Design review: a four-helix minibinder against an IrrE N-terminal-like domain-containing protein

The target is an IrrE N-terminal-like domain-containing protein from Bacteria.

Target sequence: MTSVQDTAEIIKIKVFLEAIGIKLIPKTLPDSTFLRGLDLGPDIVYVDFEKMKYPGDILHEAGHIAVTMPSDRKLIGSIAMPEGWPTQGDEIAAMLWSFAAAKHLDLPLEFVFHPNGYKGNSAWLIDNFRNKAYIGLPLLEWYGMALSEQKAAAANKQPFPFMQSWMRE

Starting binder: DEDAFEKLIEEVERLLKRLEEEGDFEEFRESATSVIKRFLEEVDDEERAIIAQIILIMVENGNIKQLKFFLDLLKR

Predicted complex (target, then binder):
Amino acid sequence: MTSVQDTAEIIKIKVFLEAIGIKLIPKTLPDSTFLRGLDLGPDIVYVDFEKMKYPGDILHEAGHIAVTMPSDRKLIGSIAMPEGWPTQGDEIAAMLWSFAAAKHLDLPLEFVFHPNGYKGNSAWLIDNFRNKAYIGLPLLEWYGMALSEQKAAAANKQPFPFMQSWMRE
Amino acid sequence: DEDAFEKLIEEVERLLKRLEEEGDFEEFRESATSVIKRFLEEVDDEERAIIAQIILIMVENGNIKQLKFFLDLLKR
Repeated sequence: MTSVQDTAEIIKIKVFLEAIGIKLIPKTLPDSTFLRGLDLGPDIVYVDFEKMKYPGDILHEAGHIAVTMPSDRKLIGSIAMPEGWPTQGDEIAAMLWSFAAAKHLDLPLEFVFHPNGYKGNSAWLIDNFRNKAYIGLPLLEWYGMALSEQKAAAANKQPFPFMQSWMRE
Repeated sequence: DEDAFEKLIEEVERLLKRLEEEGDFEEFRESATSVIKRFLEEVDDEERAIIAQIILIMVENGNIKQLKFFLDLLKR
């Protein structure tokens, strides 16, 4: 009998995250976390597999780590973390990052953009992504993590959802 | 300035609510564009400047559903 943490999707996510420097660590979590069954540390996603409802939320939380400046990433979960994190830009960038990760891992978009996410706008977001309407892409460009079609063509590189870098530097 | 960005978001939301109540798209576009451009003249944070420019494009193009989603995503 396979536990949730041994599913093909979770194994794919764990292998990918470890390759880019993010650990996925099982942990018993309180009911008070921002996303049920998930919490963050320095380059760590903590997962309570008993409480987590939507495994795709692992990629959303990893996205917050990935789009955070390196100096701040090491402070996540500590008292030294700057107030106001995640920033307004982080939420937008993490959304786009999680879409790129789903495409990279060949996961259904509904895995990450599940019906209970984004205040019920997941289906609309998926439709936007399928039409290449990438709301907020200039933020990932400014972070140096992705390129629009126009900029990618000019640089002879691949456009978003291809990621120039999975971790903000 | 952090207070200025928060005030920008609140003002654009106020203008969106007025648009929903009164239906005057040109008044909305002119008012929101003015508020956003004033913010862009003063902003010293590149991330916030980029966000404001994204909002401005949505206003100018009349992408109201995208704009409302984007503003909601900016709130924590």

Every structure and every binding outcome below was computed; none was measured in the laboratory.

1. In the F39Y variant, the bond with the target is predicted to be about as strong as in the parent, here the starting design. Binder residue 39 is on helix 2 and has no steady contact with the target as either F or Y. The added hydroxyl therefore probably has nothing on the target to act on. The parent stays as it was.

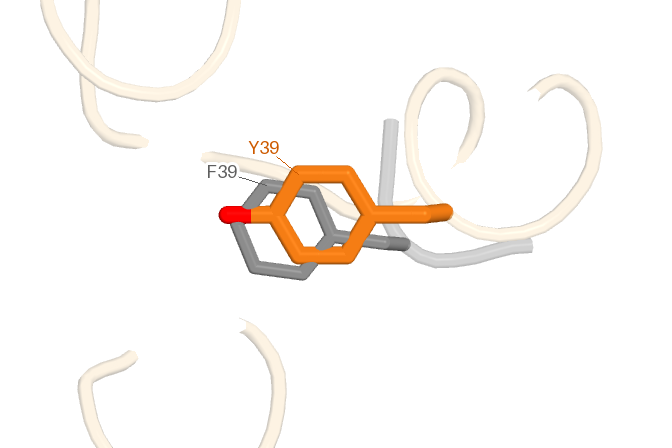
F39Y on the binder, with the old side chain in gray and the new one in orange; no target residue is close enough to be drawn. In every panel, a dashed line is a polar contact in that particular model; the text follows the consensus of the predictions, so the two can differ.

2. Introducing Q66E + F70K + L74T into the binder lowers its predicted affinity for the target by a large margin. All three positions are on helix 4. In the parent, Q66 packs against target W124, F70 against I92 and I135, and L74 against Q88 and I92. The model gives no reliable bound structure for the variant, so its new contacts can't be read. One likely problem is K70, which puts a charge where an aromatic ring sat among hydrophobic side chains, but the three changes can't be separated. The parent is kept.

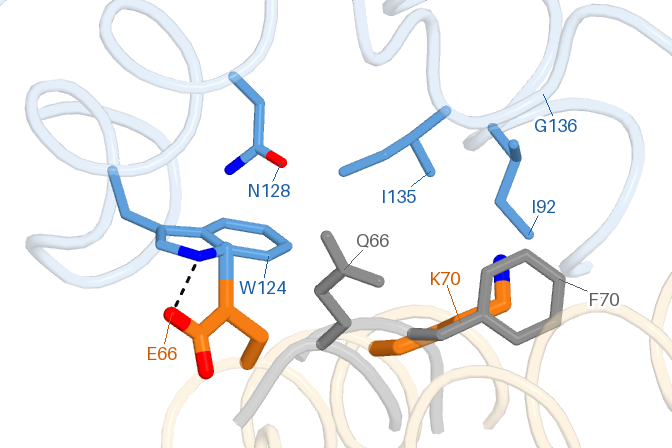
Q66E and F70K on the binder, with target residues I92, W124, N128, I135 and G136.

3. What E10A + I50V + Q66R does to predicted binding, relative to the parent, is improve it. A10, on helix 1, touches nothing on the target, just like E10. V50, on helix 3, keeps I50's packing on P138, L139 and W142. The clearest gain is at 66, where R still packs on W124, adds I135 and hydrogen-bonds to N128. A longer, polar side chain plausibly helps here, though the changes came together. Elsewhere, E47 loses a hydrogen bond to the backbone of G89. All three changes carry forward into the new parent.

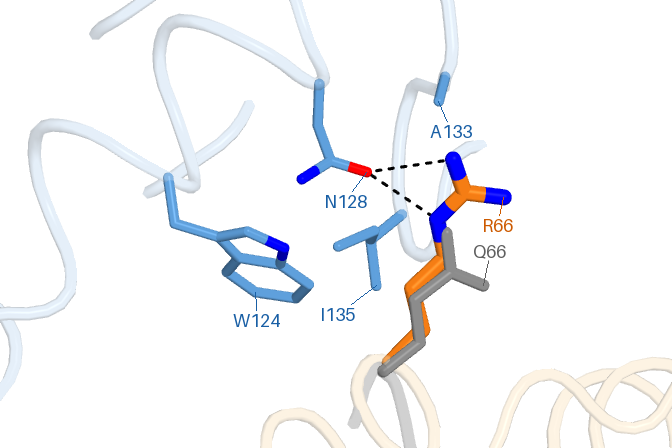
Q66R on the binder, with target residues W124, N128, A133 and I135.

4. According to the prediction, I51P + K65L + F70A makes the binder far worse at holding the target. In the parent, I51 on helix 3 only grazes G89 and L139, while on helix 4 K65 packs on W124 and F70 on I92 and I135. No trustworthy bound structure comes out for the variant. Proline tends to disrupt a helix, so P51 may do harm beyond its own contacts, but A70 also removes a large ring, and the trial can't apportion the loss. The parent is unchanged.

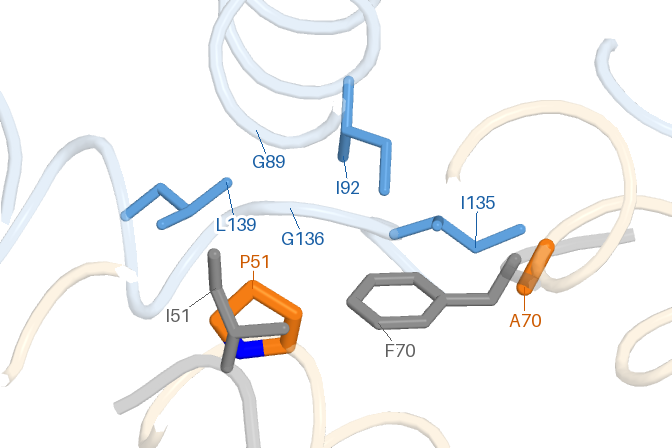
I51P and F70A on the binder, with target residues G89, I92, I135, G136 and L139.

5. In the V50N + R66N + L74E variant, the bond with the target is predicted to be far weaker than in the parent. V50 had packed on P138, L139 and W142, R66 on W124 and I135 with a hydrogen bond to N128, and L74 on Q88 and I92. The model can't place the variant with confidence. Two hydrophobic side chains become polar or charged at once, which probably suits these surfaces poorly, but no single change can be blamed. The parent stands.

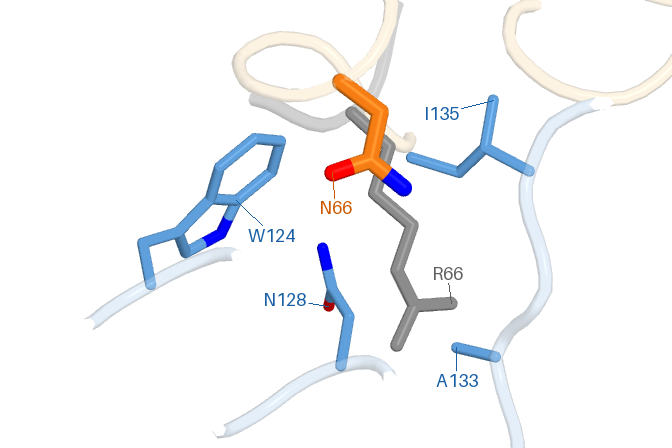
R66N on the binder, with target residues W124, N128, A133 and I135.

6. Introducing R66N + F69V + D72N into the binder keeps its predicted affinity for the target about the same. N66 retains the packing on W124 and I135 and the hydrogen bond to N128. V69 is smaller than F and keeps only N121 and W124, losing M95, Y118 and L125. At 72, a salt bridge with K119 gives way to a hydrogen bond from the binder's own backbone. New hydrogen bonds from E6 to Q88 and from E47 to the backbone of G89 may offset these losses. The changes aren't adopted.

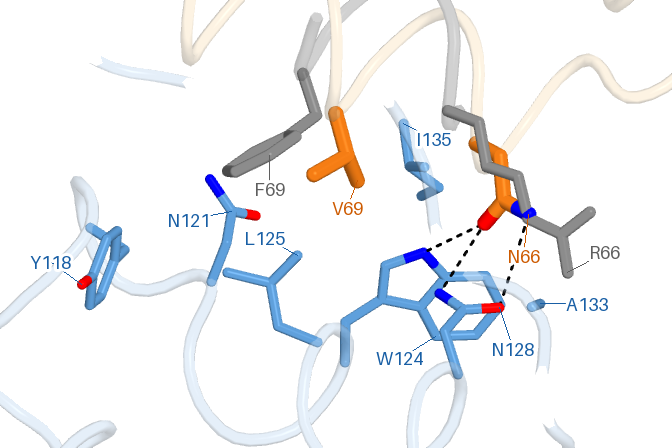
R66N and F69V on the binder, with target residues Y118, N121, W124, L125, N128, A133 and I135.

7. What E47W + K65Y + F70M does to predicted binding, relative to the parent, is reduce it sharply. E47, on helix 3, had packed on W142 and hydrogen-bonded to Y143; K65 had packed on W124, and F70 on I92 and I135. The variant has no dependable bound structure. W47 lacks the carboxylate that E47 brings to this polar contact, which may matter, but the other two changes are just as open to suspicion. The parent is retained.

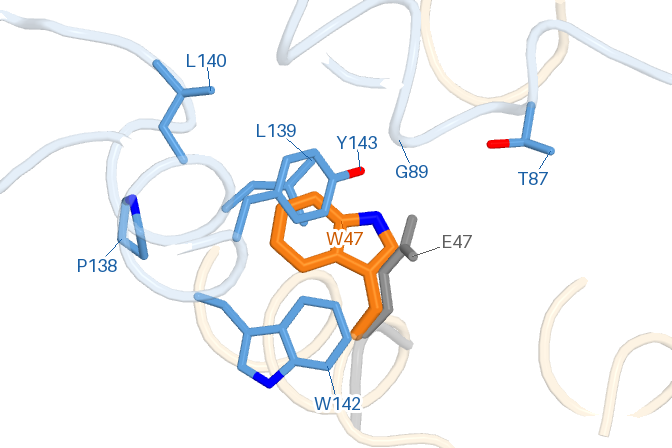
E47W on the binder, laid onto the earlier design's pose, with target residues T87, G89, P138, L139, L140, W142 and Y143.

8. According to the prediction, R66Q + F69I + L74Y makes the binder far worse at holding the target. Q66 keeps the hydrogen bond to N128 and the packing on I135 but loses W124. I69 keeps N121 and W124 and loses M95, Y118 and L125, while Y74 keeps Q88 and loses I92. L73 also lets go of E91 and I92. The shared loss of hydrophobic packing along helix 4 is a plausible cause, with no way to rank the three. The parent remains.

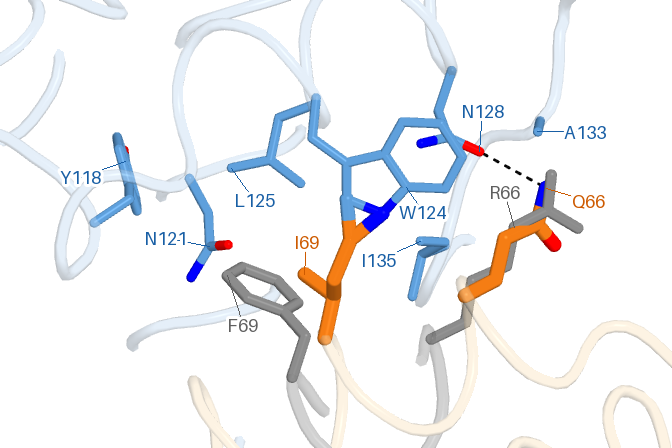
R66Q and F69I on the binder, with target residues Y118, N121, W124, L125, N128, A133 and I135.

9. In the L74T variant, the bond with the target is predicted to be stronger than in the parent. This is a lone change, so the gain belongs to it. Yet T74 only brushes Q88 and I92, where L74 packed on both, and L73 loses E91. In return, E47 hydrogen-bonds to the backbone of G89 and I51 packs on Q88. These contacts don't fully explain the gain; a small, uncharged polar side chain may simply suit the site near Q88. T74 joins the new parent.

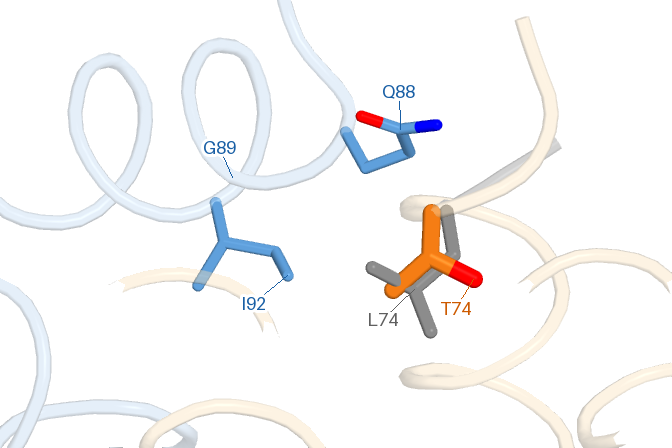
L74T on the binder, with target residues Q88, G89 and I92.

10. Introducing F70L into the binder lowers its predicted affinity for the target. L70 still packs on I92 but no longer on I135, and E47 loses its packing on L139. With only one change made, the result points to F70 itself: leucine is hydrophobic too, but smaller and without the aromatic ring, which probably costs it the second contact. F70 stays in the parent.

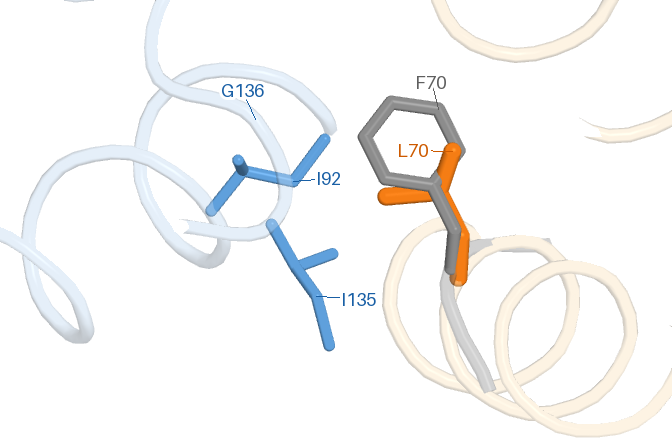
F70L on the binder, with target residues I92, I135 and G136.

11. What R66L does to predicted binding, relative to the parent, is reduce it by a large margin. L66 keeps the packing on W124 and I135 but can't make the hydrogen bond to N128. E47 also loses its hydrogen bonds to T87 and to the backbone of G89, and now has its negative charge close to that of D90. A side chain with no polar group is likely the root of the trouble. R66 is kept.

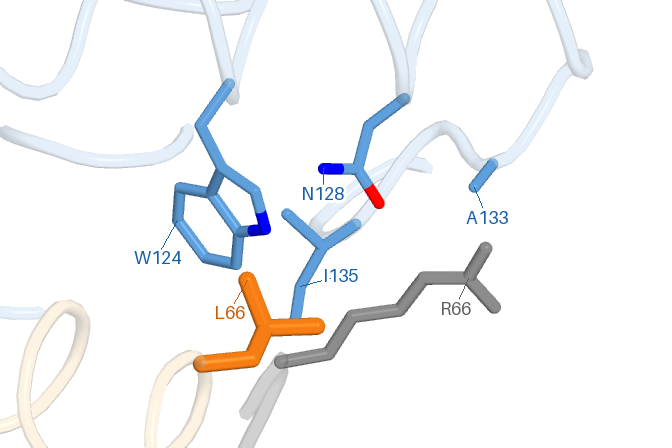
R66L on the binder, with target residues W124, N128, A133 and I135.

12. According to the prediction, R48H makes the binder worse at holding the target. On helix 3, both R48 and H48 lie at the fringe of contact with Q88. Nearby, I51 and I54 gain packing on L139 while E47 loses it. The contacts don't account for the drop. The parent keeps R48.

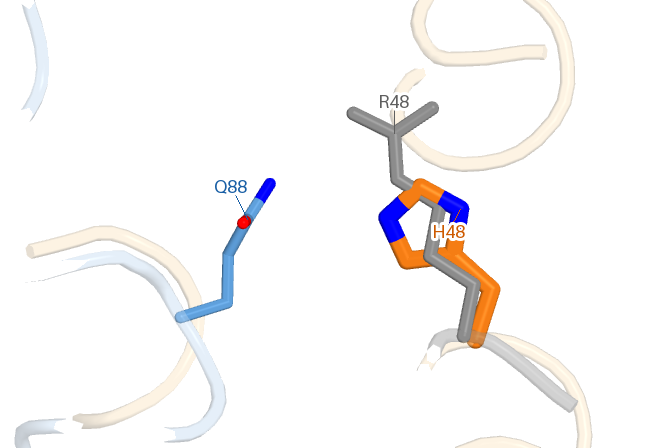
R48H on the binder, with target residue Q88.

13. In the F5L + E22T + R66Q variant, the bond with the target is predicted to be about as strong as in the parent. L5, on helix 1, packs on Q88 as F5 did, and position 22 has no steady contact either way. Q66 keeps W124, I135 and the hydrogen bond to N128. That retained polar contact may be why this shorter side chain is tolerated. None of the three is adopted.

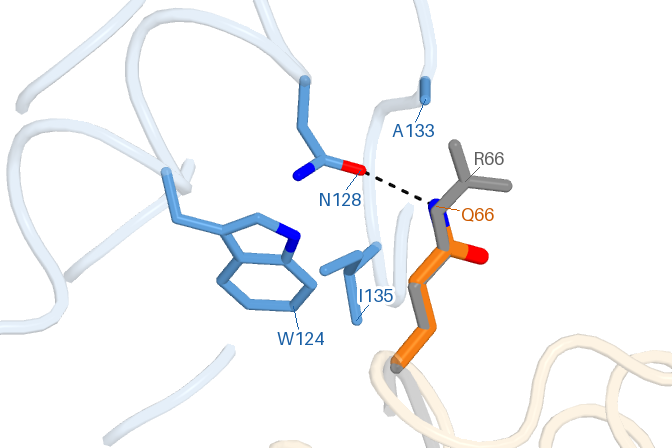
R66Q on the binder, with target residues W124, N128, A133 and I135.

14. Introducing E2Q + K17A + R48H into the binder lowers its predicted affinity for the target. Q2 gains a hydrogen bond to Q88, position 17 touches nothing before or after, and H48 again only skims Q88. E47 loses its packing on L139. The new hydrogen bond evidently doesn't make up the difference, and the contacts don't show why. The parent is unchanged.

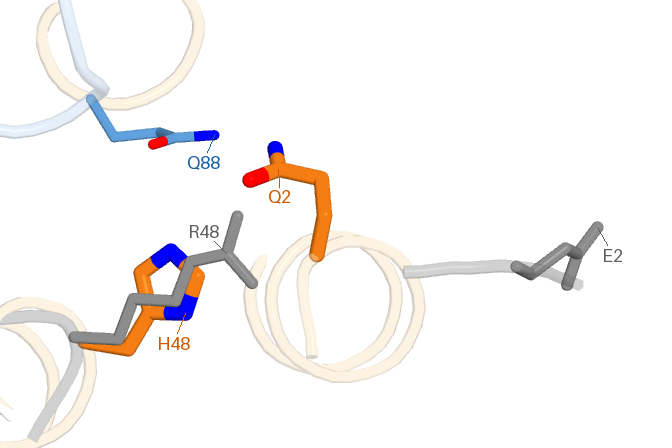
E2Q and R48H on the binder, with target residue Q88.

15. What R48H + I51L + L73M does to predicted binding, relative to the parent, is improve it. H48 now hydrogen-bonds to Q88. L51 packs on Q88, G89 and L139, where I51 reached only Q88, and M73 packs on E91, I92, M95 and Y118, where L73 reached only I92. The wider hydrophobic packing probably helps, though the shares of L51 and M73 can't be separated. All three changes are carried forward.

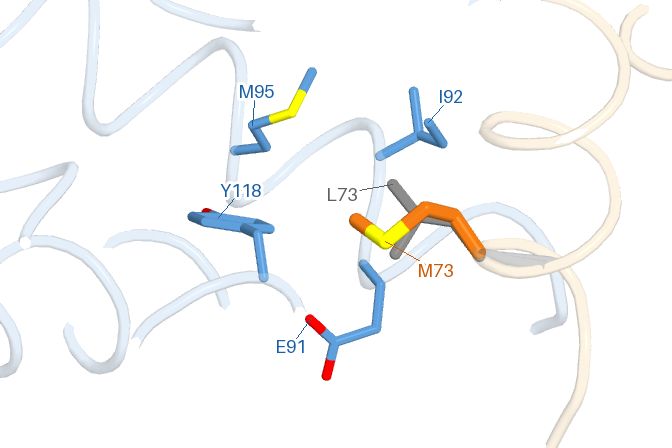
L73M on the binder, with target residues E91, I92, M95 and Y118.

The last design is the best of the series, and is predicted to bind far better than the starting one. It carries E10A, R48H, I50V, I51L, Q66R, L73M and L74T.

Final binder: DEDAFEKLIAEVERLLKRLEEEGDFEEFRESATSVIKRFLEEVDDEEHAVLAQIILIMVENGNIKRLKFFLDMTKR

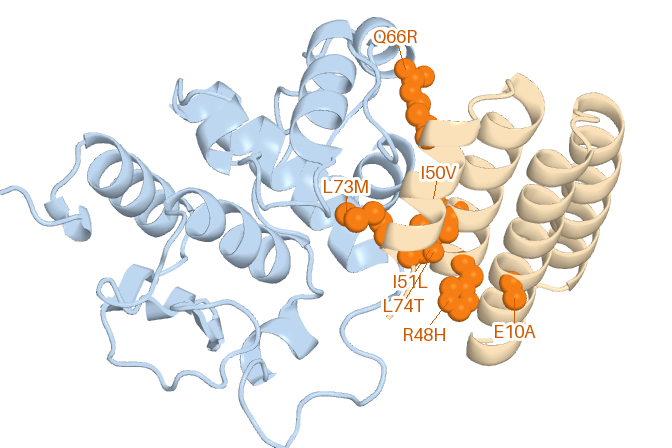
The whole final complex, with the target in pale blue, the binder in pale orange and the side chains that differ from the start as orange spheres.

What this target wants from a binder

The predictions favor a helix 4 that is hydrophobic at its center. Position 70 is the clearest case: F packs on target I92 and I135, L alone is worse, and K, A and M all appear in variants that fail badly alongside other changes. Position 69 also packs widely as F, but its need is less certain, since V is tolerated in one combination and I appears in a poor one. At 73, the flexible, hydrophobic M covers E91, I92, M95 and Y118 in the best design.

Position 66 should pack on W124 and I135 while offering a polar group to N128. R does both; N and Q can, in some combinations; L loses the polar contact and much of the predicted affinity. At 74, small and polar T is favored over L, while E and Y appear only in poor combinations.

On helix 3, the predictions favor hydrophobic side chains at 50 and 51, facing P138, L139 and W142 and the Q88–G89 stretch respectively. Keeping E47 looks prudent, as it hydrogen-bonds to T87, Y143 and the backbone of G89, though its replacement was tried only in company. H48 depends on its surroundings: it is unfavorable alone, yet part of the best design beside L51 and M73.

What to avoid, on these predictions, is proline within helix 3, charge at 70 and a purely hydrophobic side chain at 66. Positions that don't touch the target, such as 39, offer little to gain.